Researcher: The target is a DinB-like domain-containing protein from unclassified Armatimonadota, possibly a single domain of it: MTEAQLLQECRTECQQMVAEIEALLEGASPEQLQAAMGPKSWHSLQIVDHFVRAHGPYLEACRPVAAQAPAGDGQEVKLKFFTRMVVRQMRKGTVPALPNLVPPPTPAENIVQTWRDLERNTDEVWASLQGKSLSHQEFRNPELRIVRMHLADWVEIRRRHLAYHLPQFRARLKC

The starting minibinder has 73 residues: SDADLKKLEKLVRAFAKKNGVSDEMADRIIAFLRSQLEGIDEEDEEAEEVFVALADANPEAYEELMDILSGRN

Structure prediction before any mutation:
């Protein structure tokens, strides 16, 4: 798989997942939005807050790197080892959140709009990366500062993270 | 830096002792940390398996290891 193929595939999937989550949130009553599936689970607005906490730092770290991306030349995707490990764990479905990514019991009233803006801004950066290298520069993972990553790792992590939580919105918000 | 690596090595050794992680597994974790601090591409599939095995066998220890990787200690 080339970096261009990865970006296109992940962008399409993320657009579809974001659209589905938005539709589920829009169709939900206030009671549904705050309903958890148990005493230790997050309700839907907490999951949205978690997305803002988890995805926001990536956008801020990646925007300047993306602005300097040169034209791609058909490079094959080579994800960092740590990214491959995290993706395996997300597919298994038991990944605890770091403490600073844990949402409060009652997120801010505008949290859904904050999240929409964040995902739109992220997609705009991904649009600008079409035809660009996703591996021209390493940078520090904004959550795990010891770990190095490329833009390709960002693309894969966001796709898998949205996919990881999508069933949780469905369970809470589909009747 | 050497000081940053020494601090992380101490954290990993204490983590390993607390959680019953073997010296061999701890050495691979430390080698991974060194590669990340030094900016060397890391291709150690055995290190990947250490992280995966830990996540499967001891989720609480895995969380502690992720906290070390956050750089917040």
């Amino acid at each position: 798989m080339t970096e261009a193929q990865l970006l296109q595939e992940c962008r399409t999937e993320c657009q579809q997942m974001v659209a589905e989550i938005e539709a589920l949130l829009e169709g939900a009553s206030p009671e549904q939005l705050q309903a958890a599936m148990g005493p230790k689970s997050w309700h839907s607005l907490q999951i949205v807050d978690h997305f803002v906490r988890a995805h926001g730092p990536y956008l801020e770290a990646c925007r300047p790197v993306a602005a300097q991306a040169p034209a791609g030349d058909g490079q094959e995707v080579k994800l960092k080892f740590f990214t491959r490990m995290v993706v395996r764990q997300m597919r298994k479905g038991t990944v605890p959140a770091l403490p600073n990514l844990v949402p409060p019991p009652t997120p801010a009233e505008n949290i859904v709009q904050t999240w929409r803006d964040l995902e739109r801004n992220t997609d705009e950066v991904w649009a600008s990366l079409q035809g660009k290298s996703l591996s021209h520069q390493e940078f520090r993972n904004p959550e795990l500062r010891i770990v190095r990553m490329h833009l390709a790792d960002w693309v894969e992590i966001r796709r898998r993270h949205l996919a990881y939580h999508l069933p949780q919105f469905r369970a809470r918000l589909k009747c | 830096s050497d000081a940053d690596l020494k601090k992380l090595e101490k954290l990993v050794r204490a983590f390993a002792k607390k959680n019953g992680v073997s010296d061999e597994m701890a050495d691979r974790i430390i080698a991974f940390l060194r590669s990340q601090l030094e900016g060397i591409d890391e291709e150690d599939e055995e290190a990947e398996e250490v992280f995966v095995a830990l996540a499967d066998a001891n989720p609480e220890a895995y969380e502690e290891l992720m906290d070390i990787l956050s750089g917040r200690n």

Where do they meet?

Modeller: The binder covers the target's helical F81, F82 and M85 and a loop bearing L144, I146 and V147, with basic K78, R88 and K92 nearby. Every residue we name from 78 upward is the target's; lower numbers are the binder's. All structures and binding outcomes here are predictions, with no measured affinities behind them.

Researcher: The start is our first reference. Its L33 grazes I146, E43 pairs with K78, and E48 lies against F81 and M85 while pairing with R88. Are L33V, E43K and E48D together harmful or helpful?

Modeller: Neither, apparently: predicted binding is similar, so the reference stays. V33 still grazes I146, K43 has no lasting contact, and D48 keeps only F81. The lost salt bridges seem dispensable.

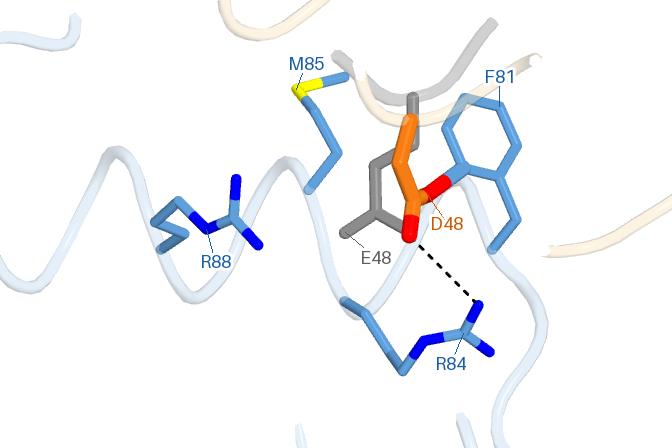
E48D beside target F81, R84, M85 and R88, with the old side chain gray, the new one orange and target residues blue. Each close-up shows one of several predicted models, with close polar atoms joined by dashes; the text follows the consensus of the predictions, so the two can differ.

Researcher: Suppose E43G alone removes that loop partner of K78. What happens to binding?

Modeller: Probably little, by prediction, and the change is left out. G43 makes no steady contact, but binder E45 reaches F81 and R84, perhaps compensating.

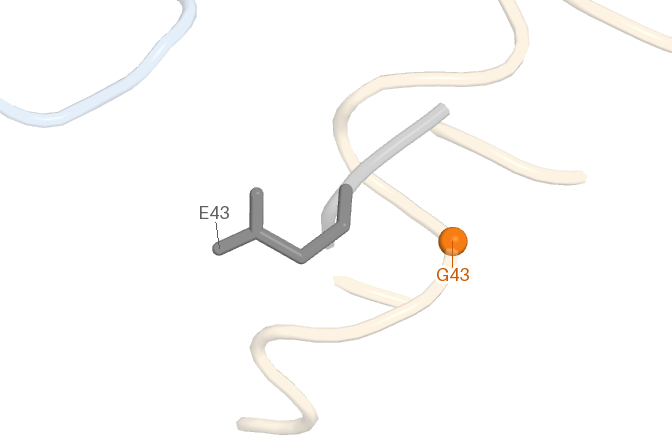
E43G, with the old binder laid onto the new pose and no target residue near enough to draw.

Researcher: F32 nestles against F81, F82 and V147, E48 pairs with R88, and S70 brushes the target loop. Is the binder worse than the reference after F32Q, E48Q and S70L?

Modeller: Yes, it is predicted to bind far worse, with no reliable placement on the target. Polar glutamine may suit that greasy patch poorly, though this round cannot separate the changes.

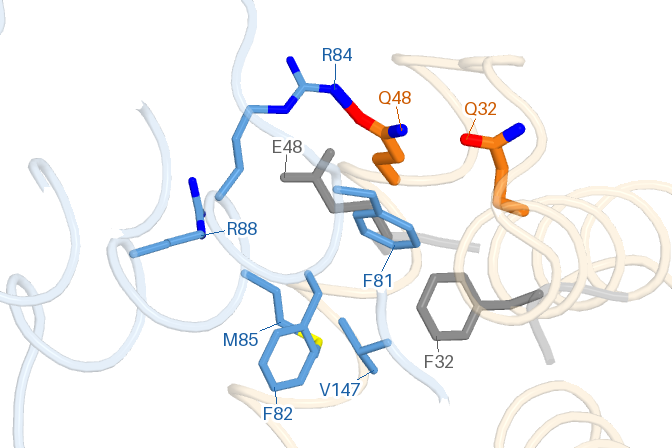
E48Q and F32Q with target F81, F82, M85, R88 and V147.

Researcher: Are F32I, E38L and E43D harmful or helpful? They replace that same ring, a glutamate skimming R148, and K78's partner.

Modeller: Harmful, the prediction suggests. I32 keeps both phenylalanines but loses V147, L38 has no stable contact, and D43 pairs with K78 and R84. Binder Q36 slips from I146 and V147 toward F82. A looser hold on the loop may explain it, but no single change can be blamed.

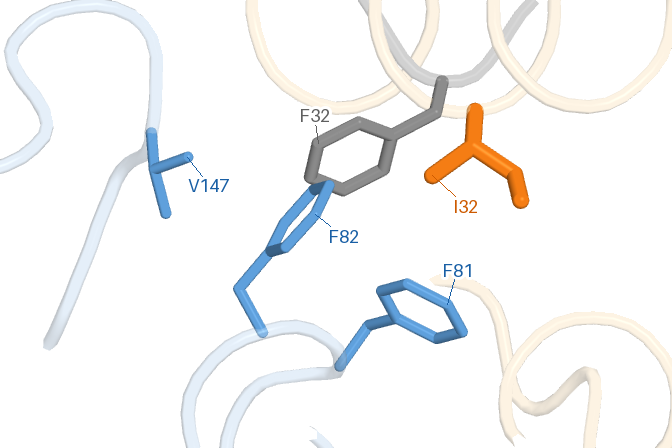
F32I with target F81, F82 and V147.

Researcher: Y62, in helix 4, rests on M85. Suppose Y62A is introduced. What happens?

Modeller: Binding is expected to weaken. Alanine no longer reaches the target, and binder F51 loses F81. The large ring probably supports the surrounding packing.

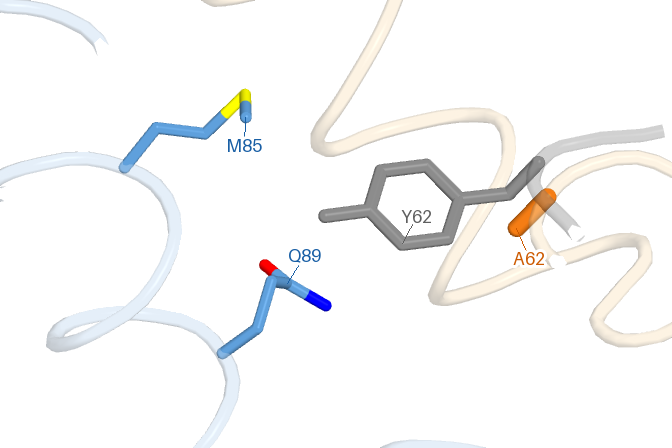
Y62A with target M85 and Q89.

Researcher: L37, in helix 2, only skims R140, I146 and R148. Is the binder worse after L37I?

Modeller: No, modelled binding is about the same, so leucine stays. I37 makes a backbone hydrogen bond to R148 without evident benefit; these similar hydrophobic side chains seem interchangeable here.

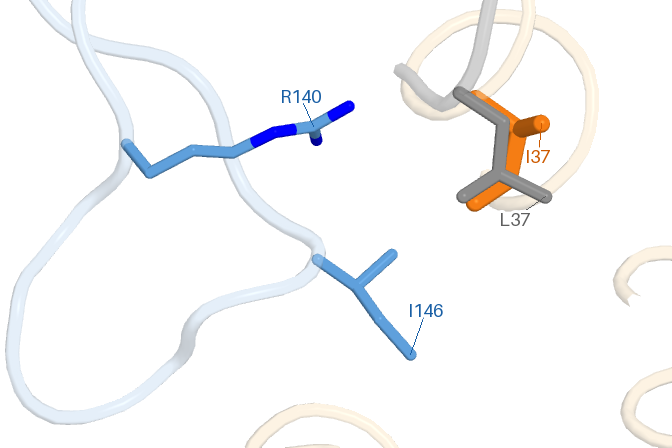
L37I with target R140 and I146.

Researcher: V52 leans on R88, D56 pairs with K92, and Y62 touches M85. Are V52W, D56Y and Y62I harmful or helpful?

Modeller: Very harmful, by prediction, and no dependable complex emerges. Two bulky rings on helix 3 could crowd the target while a salt bridge disappears, but their effects are entangled with shrinking Y62.

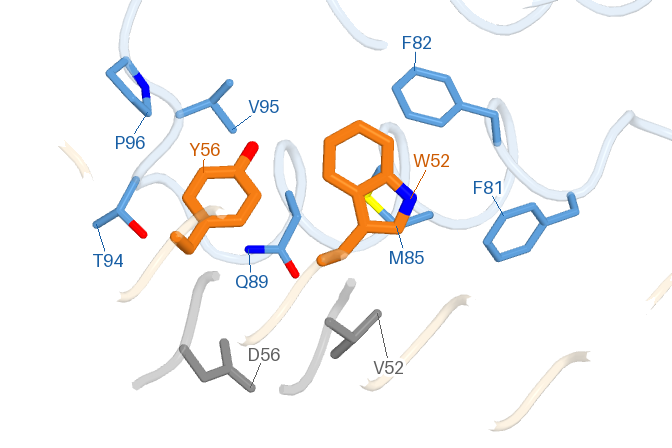
V52W and D56Y laid onto the earlier design's pose, near target F81, M85, Q89 and P96.

Researcher: Suppose L37A, E43P and E48R come together, replacing that lightly touching leucine and the partners of K78 and R88. What happens?

Modeller: Predicted binding weakens. A37 just brushes R148, P43 and R48 touch F81, and binder F32 and Q36 lose V147 and I146, respectively. Again, reduced packing on the target loop may matter, whichever change causes it.

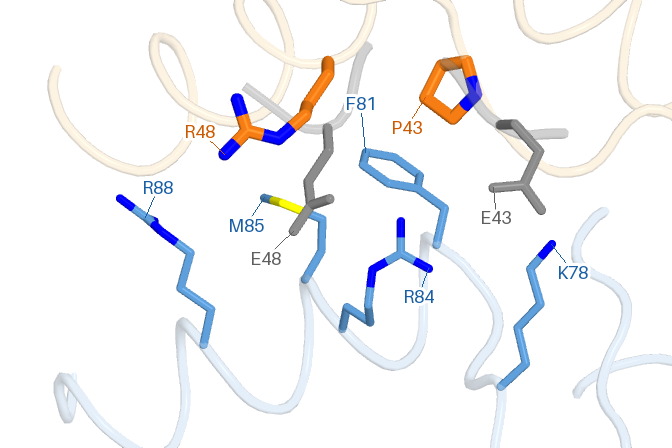
E48R and E43P with target K78, F81, R84, M85 and R88.

Researcher: Is the binder worse after F32Y, which adds a hydroxyl to the ring against F81, F82 and V147?

Modeller: No, it is expected to bind about the same, and the reference stands. Y32 loses V147 but holds both phenylalanines, so another aromatic ring seems acceptable.

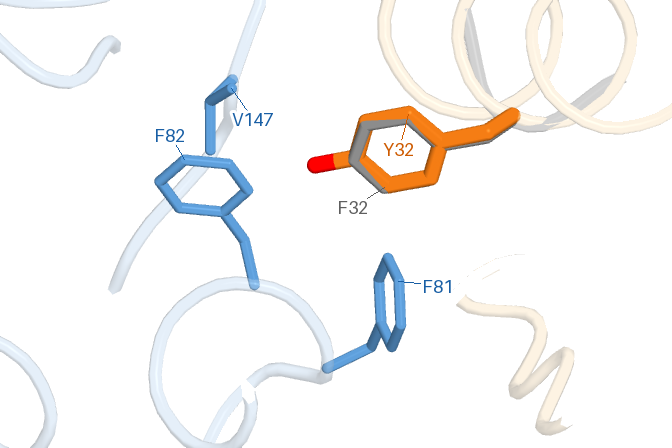
F32Y with target F81, F82 and V147.

Researcher: F51, in helix 3, sits against F81 and M85. Is F51K harmful or helpful?

Modeller: Severely harmful in the prediction, which finds no convincing bound arrangement. Lysine probably sacrifices aromatic packing and puts a charge where water is excluded.

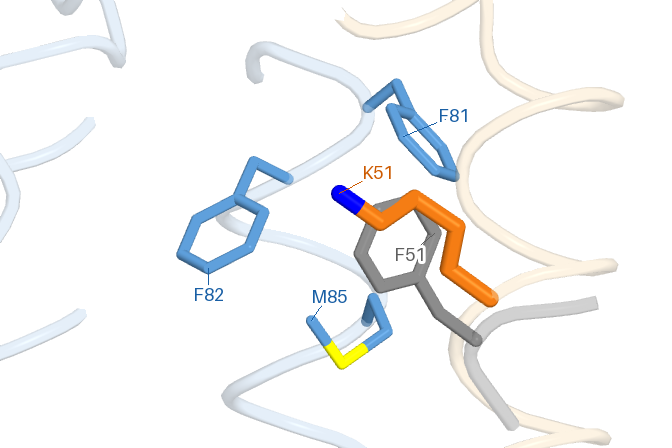
F51K laid onto the earlier design's pose, with target F81, F82 and M85.

Researcher: M66, in helix 4, contacts F82 and L144. Suppose M66L is introduced. What happens?

Modeller: Binding is predicted to improve, and this becomes the reference. L66 touches F82 and P96, while binder L37 gains I146, F51 gains F82, and D56 takes over pairing with R88 from E48 and E49. Branched, less flexible leucine may seat the hydrophobic surfaces more snugly.

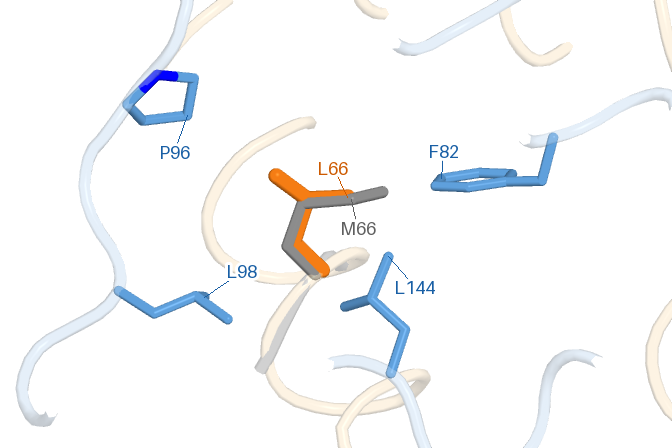
M66L with target F82, P96, L98 and L144.

Researcher: D56 now forms salt bridges with R88 and K92. Is the binder worse than this reference after D56Y?

Modeller: Yes, computed binding is much worse, with no trustworthy pose. A small acid likely suits those basic neighbours far better than a bulky neutral ring.

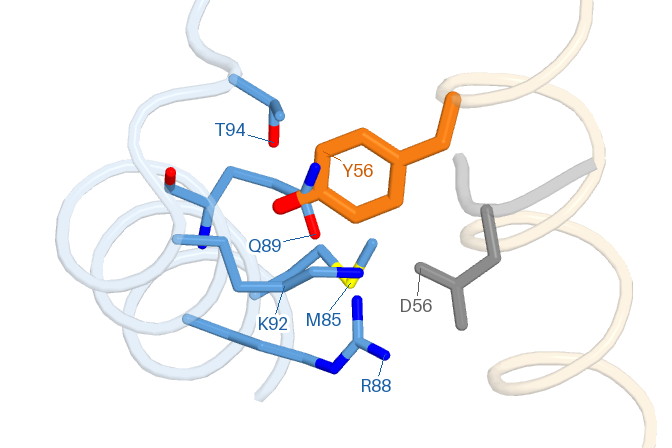
D56Y laid onto the earlier design's pose, with target M85, R88, Q89 and K92.

Researcher: Loop residue D41 pairs with K80 but lies near acidic E138. Is D41Q harmful or helpful?

Modeller: Neither, the prediction suggests, so it is not kept. Q41 has no persistent contact; losing an attraction and a repulsion together may cancel out.

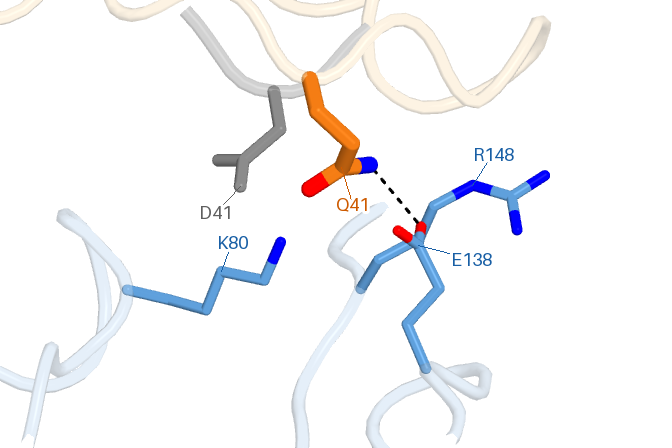
D41Q with target K80, E138 and R148.

Researcher: Suppose E60G is introduced in helix 4, where the glutamate has no regular target partner. What happens?

Modeller: Expected binding hardly moves, and the reference stays. Glycine finds no partner either, and any cost to helix stability does not show.

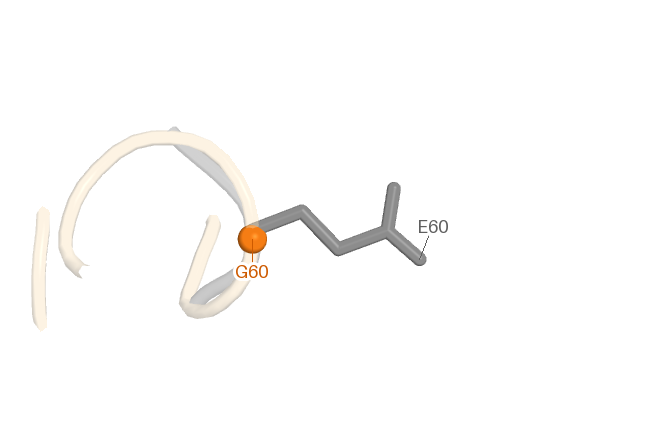
E60G, with no target residue close enough to draw.

Researcher: E38 grazes R148 and D56 holds R88 and K92. L69 fits against F82, L144 and V147, its backbone hydrogen-bonded to those of R145 and I146. Is the binder worse after E38Y, D56Y and L69F?

Modeller: Yes, far worse by prediction, with no credible placement. D56Y alone does comparable damage, so this round says little about the other changes.

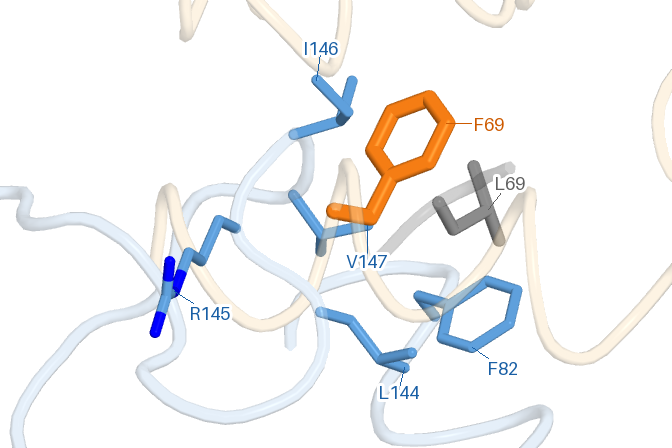
L69F laid onto the earlier design's pose, with target F82, L144, R145, I146 and V147.

Researcher: Are E38K, D41T and E48K harmful or helpful? E38 brushes R148, D41 pairs with K80, and E48 now touches F81 and pairs with R84.

Modeller: Apparently neither, as modelled, and none is carried forward. K38 still brushes R148, T41 loses steady contact, and K48 keeps F81 despite the like charge of R84. Binder L33 gains both phenylalanines, possibly offsetting the losses.

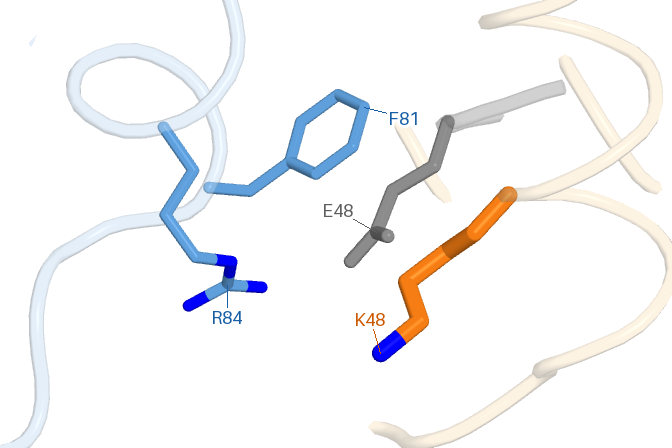
E48K with target F81 and R84.

Researcher: L8 touches I146. Q36 lies against I146 and V147, with hydrogen bonds to R140 and R148, and A55 scarcely reaches M85, R88 and Q89. Suppose L8I, Q36L and A55I are introduced. What happens?

Modeller: Predicted binding improves, making this the reference. I8 only grazes I146, but L36 settles against F81 and F82, I55 meets M85, and binder L33 and L37 gain F82. Fuller hydrophobic coverage plausibly outweighs the lost hydrogen bonds, though the credit belongs to the combination.

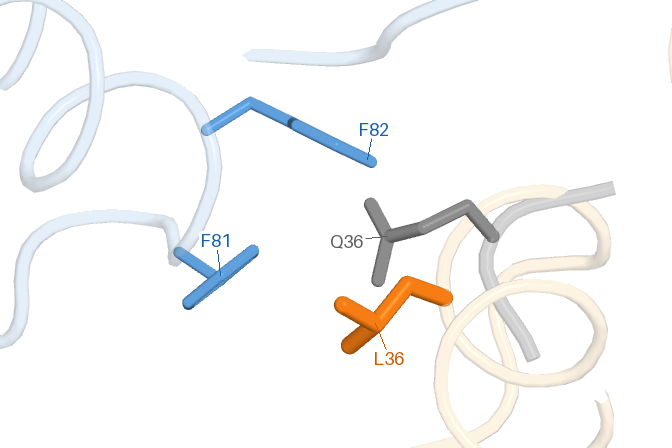
Q36L with target F81 and F82, the old binder laid onto the new pose.

Researcher: Which design is best overall?

Modeller: That one, carrying L8I, Q36L, A55I and M66L. It has a confidently modelled interface and is predicted to bind far better than the start: SDADLKKIEKLVRAFAKKNGVSDEMADRIIAFLRSLLEGIDEEDEEAEEVFVALIDANPEAYEELLDILSGRN

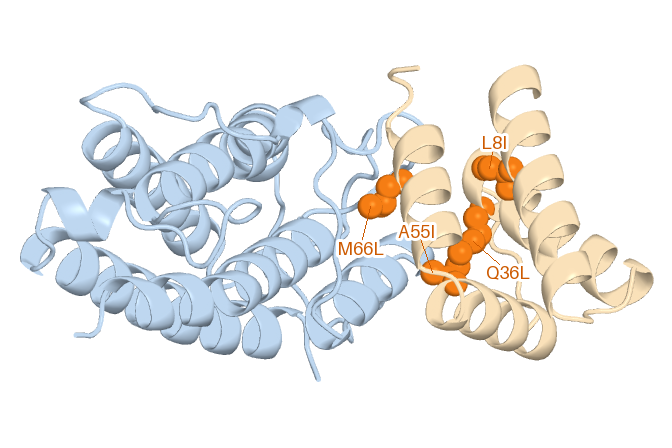
The final complex, target pale blue and binder pale orange, with side chains that differ from the start as orange spheres.

Researcher: What does this target want from a binder?

Modeller: The predictions favor hydrophobic cover over target F81, F82 and M85: aromatic rings at binder positions 32 and 51, surrounded by aliphatic L33, L36, L37, V52 and I55. They prefer leucine to methionine at 66 and tyrosine to alanine at 62. L69 holds the target loop through packing and backbone hydrogen bonds, though no round isolates its contribution.

Among charges, they favor aspartate at 56, facing target R88 and K92, while the acids at 41, 43 and 60 appear replaceable. They argue against putting a charge at 51, a bulky neutral ring at 56 or a tiny side chain at 62 and, less certainly, against giving up the ring at 32.